Q: What is the target, and where does the binder sit on it?

A: It is a PqqD family protein from Reyranella. The site covers a set of strands, their adjoining loops and parts of the nearby helices. All the structures and binding outcomes discussed here come from computation, not measurement.

Q: The target's sequence is: MLSKKSVVTLGVGILGSNGMNGSSLLYKKSARQVSCRINDEVAILDLDRAIYFGLQGVGVHIWDSLEQPRSVDDLCASVMAEFEVSEEACQADVVQILGSLEAEGLIEATR

The starting design, a 68-residue minibinder, is: SEDEAEEFEIEKNGDMFTLRVRYSSPEEIREFLEERLEEIEENGDDPWERWVVKKFLKWVDKLIEKLQ

Predicted starting complex, target first:
Amino acid sequence: MLSKKSVVTLGVGILGSNGMNGSSLLYKKSARQVSCRINDEVAILDLDRAIYFGLQGVGVHIWDSLEQPRSVDDLCASVMAEFEVSEEACQADVVQILGSLEAEGLIEATR
Amino acid sequence: SEDEAEEFEIEKNGDMFTLRVRYSSPEEIREFLEERLEEIEENGDDPWERWVVKKFLKWVDKLIEKLQ
Repeated sequence: MLSKKSVVTLGVGILGSNGMNGSSLLYKKSARQVSCRINDEVAILDLDRAIYFGLQGVGVHIWDSLEQPRSVDDLCASVMAEFEVSEEACQADVVQILGSLEAEGLIEATR
Repeated sequence: SEDEAEEFEIEKNGDMFTLRVRYSSPEEIREFLEERLEEIEENGDDPWERWVVKKFLKWVDKLIEKLQ
């Protein structure tokens, strides 16, 4: 069944944080979205494209943490402080979520 | 970019859910999701799919409320 591929493309699935920078890229929320908290979840609307998103679990924690610019390392440390997850699994989850959010324009990378 | 593919798409990728629809009116999206829920019940009663669509209905309502 051919449906529009709405999945964000991350190139090869890895953010470009390759150790070129000591602390890697910092991410922050875009100004072109609006979000609200609903119980343990977050709803996000992309104001430019009228696309709706929902976050739960670790994704909510990440979204909340991005009220300030954060690197992948910052987010992994914060997630591991709140959840029982290995560092490797945490980094994979954080990278995947940030990649999806960035490809949708919900967050921006800065240096 | 091409955005004329389908009427809508719902994805779940880990902790992130995405709803892409052609309609940007909140009432049109709500109506669409209600129809989708009916289709799920007609084709097969899958509690998980029903749960996801109901989640988006609540999320859409809350976002609409915030925008108003």

How do they meet?

A: The binder's second strand pairs with a target strand, with backbone hydrogen bonds from Phe17 and Leu19 to the target's Gly54 and Tyr52, respectively. Just before that strand, the binder's Asp15 reaches the start of a target helix. The binder's second helix lays Phe56, Trp59 and Leu63 across the target's strands.

Q: What happens with K12A, I29W and W59K in the binder?

A: Predicted affinity falls sharply. In the parent sequence, Trp59 rests against the target's Ile38, Glu41, Ala43 and Gly54 and hydrogen-bonds to that glutamate. Binder Ile29 meets target Tyr52, while binder Lys12 only grazes target Gln56. Losing the broad indole ring may be costly, but the mutant has no reliable placement, and the substitutions cannot be judged separately.

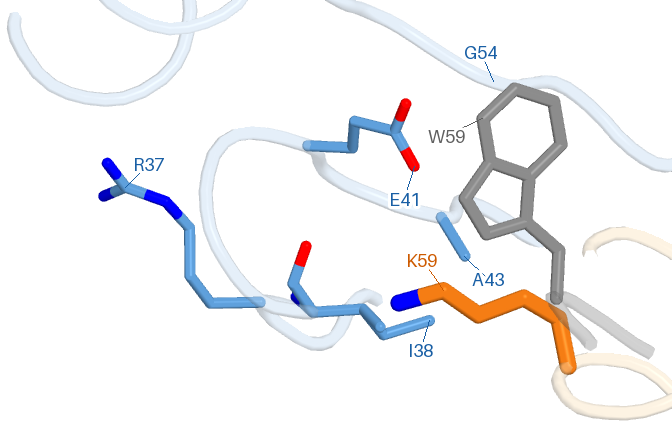
W59K is overlaid on the parent's pose, with the old side chain gray, the new one orange, and target residues including Ile38, Glu41 and Ala43 blue. The close-ups each come from a single predicted structure, whose polar contacts are dashed; a bond that most other predictions lack is treated as absent in the text.

Q: And F17W with F56W?

A: This pair is predicted to destabilize the complex greatly, leaving its arrangement uncertain. The parent's Phe17 lies against target Gly54 and Gln56, and its Phe56 against target Tyr52. Both positions stay aromatic, so the larger rings may simply not fit at one or both.

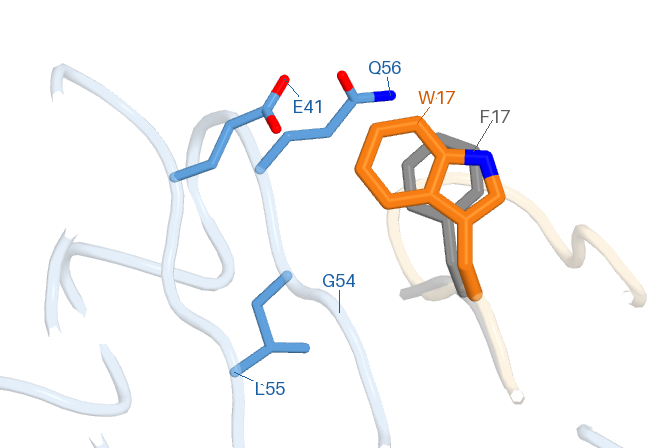
F17W is shown with target Gly54, Leu55 and Gln56.

Q: How about E11M and F56Q?

A: The mutant is a far poorer predicted binder, with no dependable pose. Binder Glu11 only brushes target Val7, so the likelier cause is putting a polar amide where Phe56 offers a ring to target Tyr52.

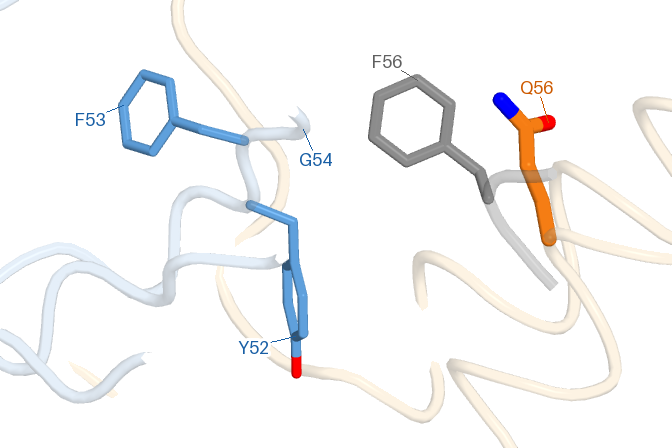
F56Q is overlaid on the parent's pose beside target Tyr52, Phe53 and Gly54.

Q: What do L19R and R20D do?

A: The modelled interaction gets much weaker, and the new contacts are unclear. The parent's Leu19 sits against target Tyr52, while its Arg20 lies along target Ile51 and forms a salt bridge with target Glu104. The pair plausibly puts a charge in a nonpolar spot and turns an attraction into a repulsion.

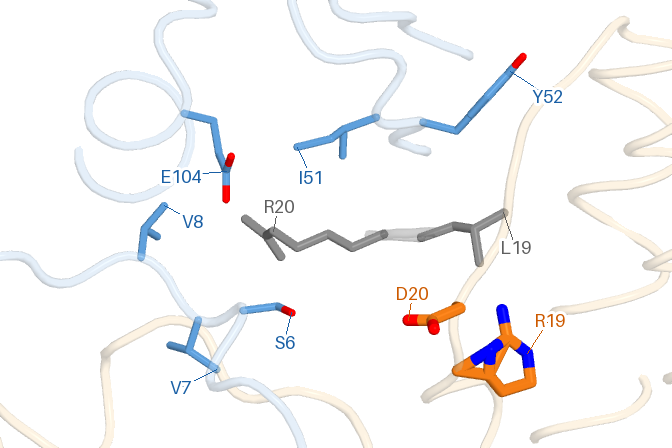
L19R and R20D are overlaid on the parent's pose near target Ile51, Tyr52 and Glu104.

Q: And D15M together with L19Q?

A: Predicted binding is greatly reduced, and no convincing pose emerges. The parent's Asp15 hydrogen-bonds to the backbone of target Val58 and Gly59, a job methionine is ill suited to. Glutamine also brings polarity next to target Tyr52, so either substitution could be responsible.

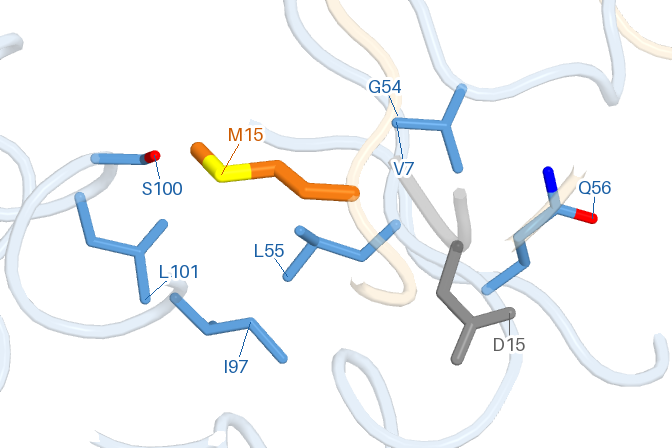
D15M appears with target Leu55, Gln56 and Ile97.

Q: What about F56M and L67Q?

A: Predicted affinity falls steeply, and the binder's placement is uncertain. Its Leu67 only skims target Val34, Leu45 and Leu47. Flexible methionine may be a poor stand-in for the ring against target Tyr52, though the glutamine could also contribute.

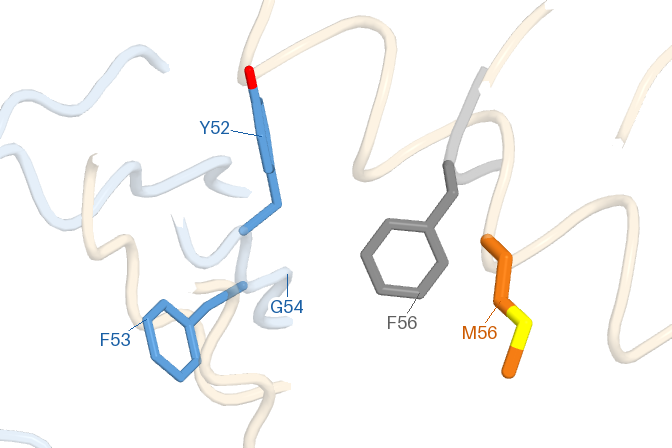
F56M is overlaid on the parent's pose near target Tyr52 and Phe53.

Q: What does W59L do alone?

A: It is predicted to destabilize the complex severely, with no trustworthy pose left. Leucine is hydrophobic too, but it is smaller and cannot hydrogen-bond to target Glu41. This suggests that the site needs tryptophan's breadth, its ring NH, or both.

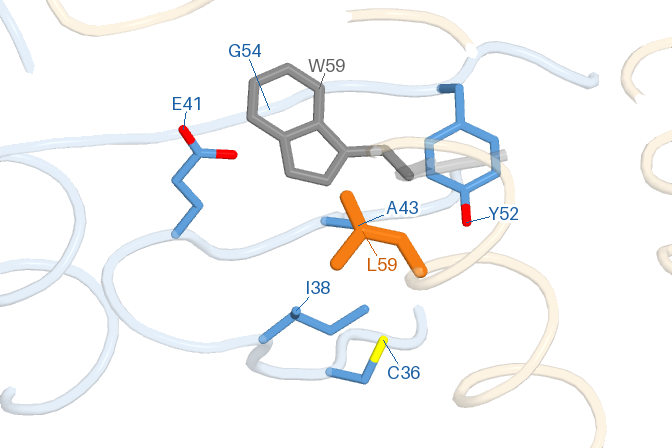
W59L is shown among target Ile38, Glu41, Ala43 and Gly54.

Q: And E2M with E6D?

A: This mutant is a much poorer predicted binder and cannot be placed reliably. Neither glutamate, both in the binder's opening loop, has a lasting contact with the target, so the contacts do not explain the result.

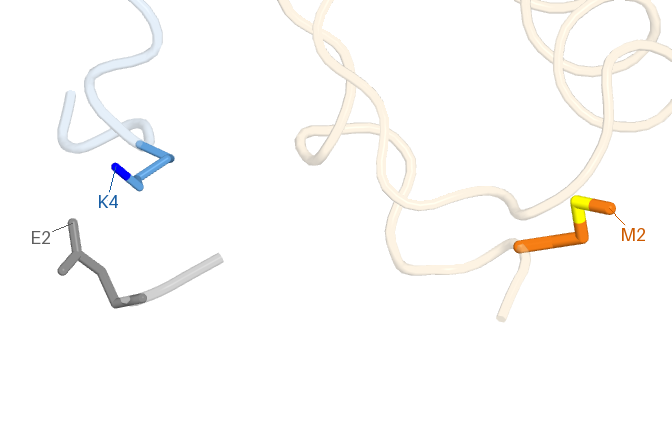
E2M is overlaid on the parent's pose with target Lys4.

Q: What comes of K58R?

A: Predicted binding is improved. Lys58, on the binder's second helix, has no consistent partner on the target, whereas Arg58 forms a salt bridge with target Glu41. The charge is the same, so arginine's longer reach and broad guanidinium group probably make the difference. This mutant becomes the parent sequence.

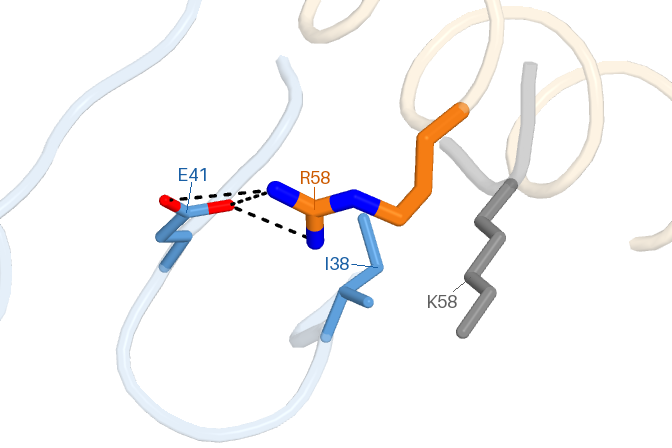
K58R is shown beside target Ile38 and Glu41.

Q: On that parent, what do R22K and K62A do?

A: The modelled interaction gets stronger, and both substitutions are kept. Binder loop position 22 makes no lasting target contact either way, and Ala62 touches target Ile38 as Lys62 does. The contacts offer no clear reason, although alanine favors helices and may suit that nonpolar neighbor.

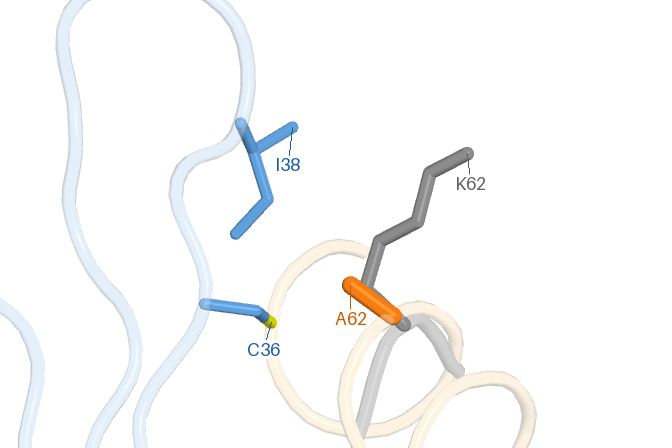
K62A is shown with target Cys36 and Ile38.

Q: How about M16L, I29A and R50L?

A: Predicted affinity rises, and all three join the parent sequence. Binder Leu16 keeps methionine's contacts with target Phe53, Leu55, Ser100 and Leu101, but not Glu104. Binder Ala29 still meets target Tyr52, and binder position 50 stays out of steady contact.

Elsewhere, the binder's Asp15 gains a hydrogen bond to the backbone of target Gly59, and its Val21 settles against target Tyr52. However, its Lys66 stops leaning on target Ser35, and its Glu11 nears the like-charged target Glu104. Leucine may fit its hydrophobic patch more neatly, but the credit belongs to the set.

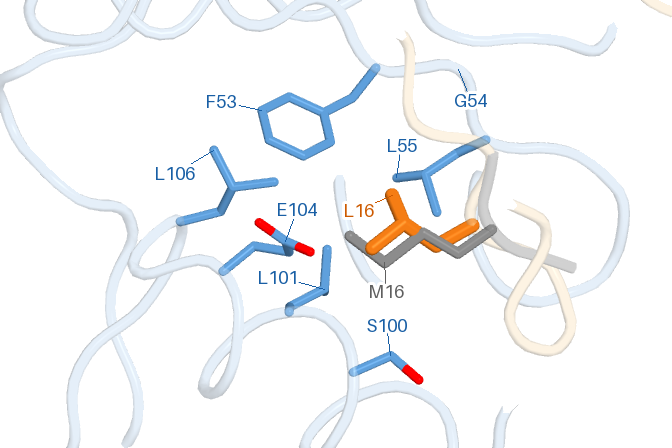
M16L is shown among target Phe53, Leu55, Ser100 and Leu101, with the old binder overlaid on the new pose.

Q: And E7Q with D15I?

A: Predicted binding is sharply reduced. Binder position 7 has no regular contact before or after. Ile15 keeps the backbone pairing with target Gln56 and reaches target Ile97, but loses the hydrogen bonds to target Val58 and Gly59. Aspartate suits the exposed backbone NH groups at the start of a helix. New contacts from binder Gly14 to target Gln56 and binder Trp59 to target Ile38 apparently cannot make up for it.

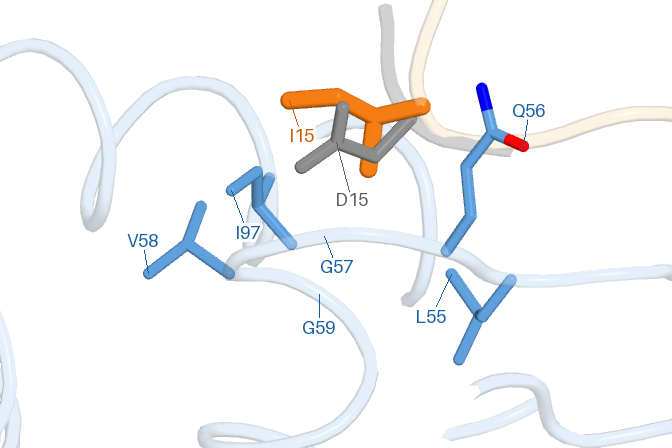
D15I is shown with target Gln56, Val58, Gly59 and Ile97.

Q: What happens with V21Y and Y23K?

A: Together they are predicted to stabilize the complex, and both are carried forward. In this binder loop, Tyr21 gives up valine's contact with target Tyr52 and only grazes target Ala50. Lys23 trades tyrosine's faint contacts with those residues for a hydrogen bond to the backbone of target Asp48. Binder Ser25 also loses a hydrogen bond to target Tyr52. The new bond may outweigh these losses, though neither substitution is seen alone.

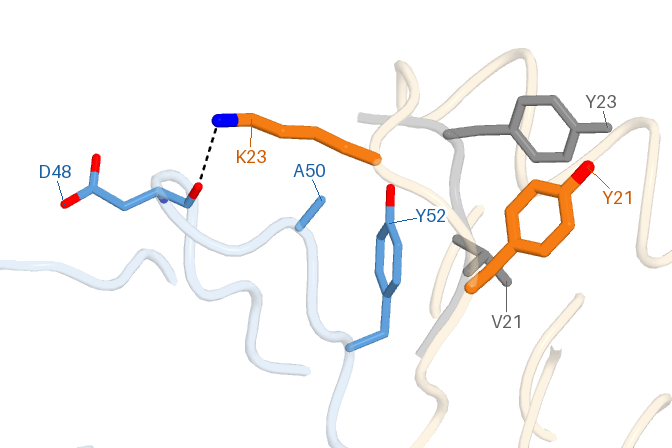
V21Y and Y23K appear beside target Asp48, Ala50 and Tyr52.

Q: What does W59L do in this parent sequence?

A: The modelled interaction gets far weaker. Of tryptophan's partners, leucine keeps only target Ala43, and the hydrogen bond to target Glu41 disappears. The binder shifts, bringing its Tyr21 against target Tyr52 but parting its Lys23 from target Asp48 and its Leu63 from target Cys36. The indole seems to hold the whole binder in position.

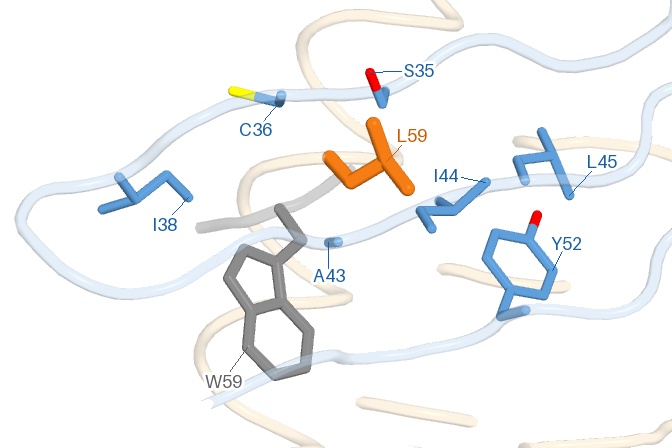
W59L is shown with target Cys36, Ile38, Ala43 and Tyr52.

Q: And D15L by itself?

A: Predicted affinity falls a long way. Binder Leu15 loses aspartate's hydrogen bonds and merely brushes target Gly54, Leu55 and Gln56. As the binder moves, its Lys23 lets go of target Asp48, and its Leu63 of target Cys36 and Tyr52. Leucine is close to aspartate in shape, so the missing carboxylate is the likely cause, consistent with the methionine and isoleucine mutants.

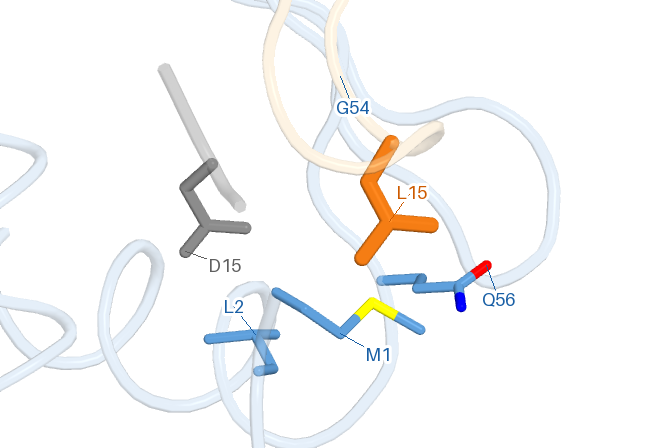
D15L is shown near target Gly54 and Gln56, with the old binder overlaid on the new pose.

Q: What about F56V and L63I?

A: They make a much poorer predicted binder. Binder Val56 no longer reaches target Tyr52 and Phe53. Binder Ile63 keeps target Ala43, Leu45 and Tyr52 but loses Val34, Cys36 and Ile44. Neighboring contacts rearrange, and binder Lys23 loses its bond to target Asp48. Both new side chains branch next to the backbone, which may cost reach and suit the helix less well.

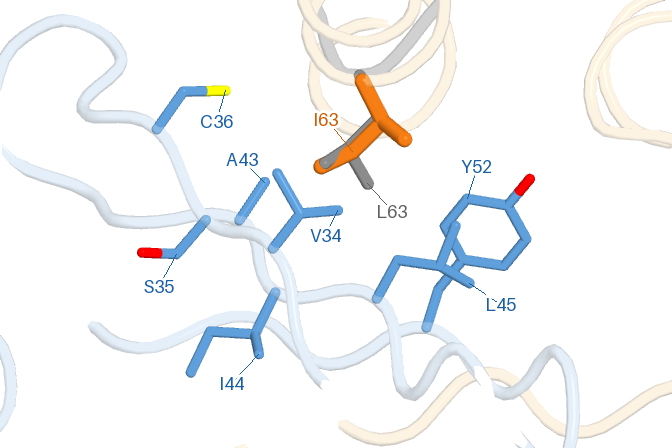
L63I is shown among target Val34, Cys36, Ala43, Leu45 and Tyr52.

Q: How do T18Y, R20K and A62I fare?

A: Predicted binding is heavily reduced, with no credible pose. In the parent sequence, Thr18 touches target Phe53, Arg20 meets target Ile51 and Glu104, and Ala62 touches target Ile38. Extra bulk at binder position 18 or 62 may crowd the interface, or lysine may replace arginine poorly.

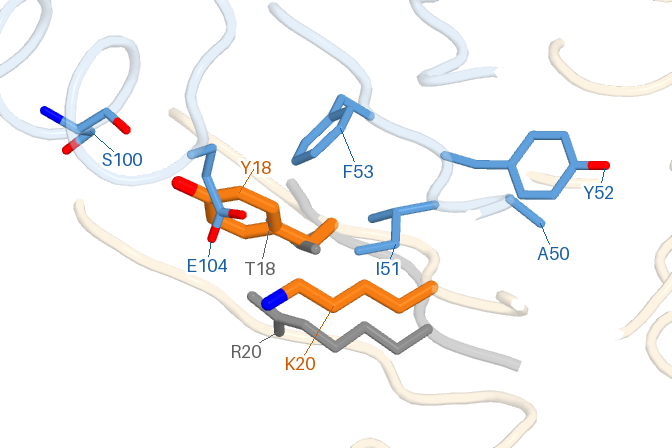
T18Y and R20K are overlaid on the parent's pose near target Ile51, Phe53 and Glu104.

Q: And L19V with R20N?

A: The pair is predicted to destabilize the complex greatly, and its contacts cannot be read with confidence. Neutral asparagine cannot keep the salt bridge to target Glu104, and the shorter valine may fall short of target Tyr52. Either could matter.

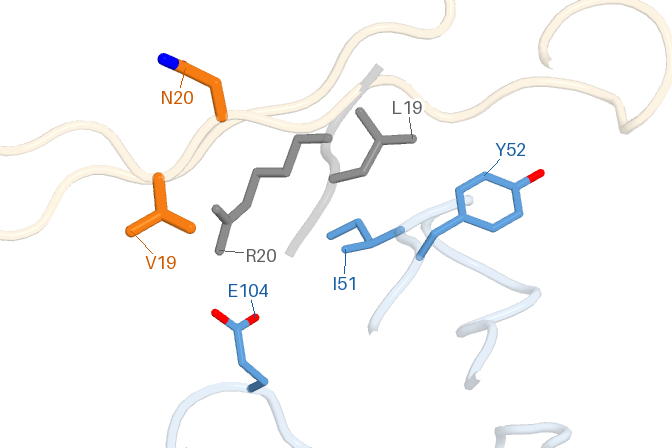
L19V and R20N are overlaid on the parent's pose beside target Ile51, Tyr52 and Glu104.

Q: Which design comes out best overall?

A: The one carrying M16L, V21Y, R22K, Y23K, I29A, R50L, K58R and K62A, a far better predicted binder than the starting design. Its sequence is: SEDEAEEFEIEKNGDLFTLRYKKSSPEEAREFLEERLEEIEENGDDPWELWVVKKFLRWVDALIEKLQ

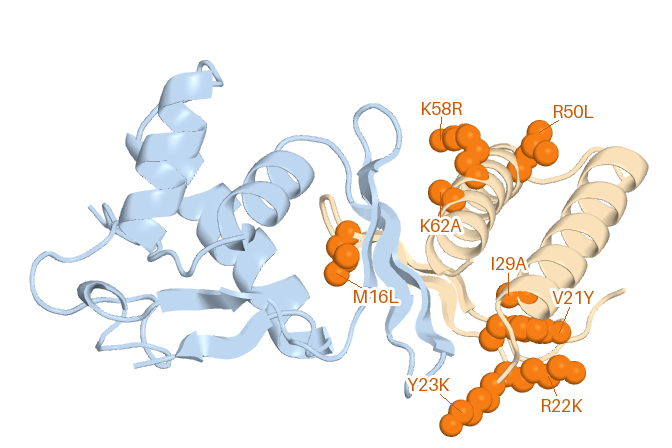
The whole final complex has the target in pale blue and the binder in pale orange, with side chains that differ from the start as orange spheres.

Q: So what does this target want from a binder?

A: The predictions favor a strand paired with the target's Tyr52 and Gly54, preceded by Asp15 to hydrogen-bond to the backbone of target Val58 and Gly59. Along that binder strand, they favor a hydrophobic side chain such as leucine at 16, with Phe17, Leu19 and an Arg20 that reaches target Glu104, though these strand positions change only in combinations.

On the binder's second helix, they favor Trp59 and Arg58, both engaging target Glu41 and each supported by a single substitution. Less directly, they favor Phe56 and Leu63 covering the surface around target Tyr52. Alanine is enough at binder positions 29 and 62, and Lys23 can add a hydrogen bond to the backbone of target Asp48.

They argue against nonpolar replacements for the binder's Asp15, a smaller side chain at 59, and combinations that disturb its Leu19, Arg20 or Phe56, even with substitutions that look conservative.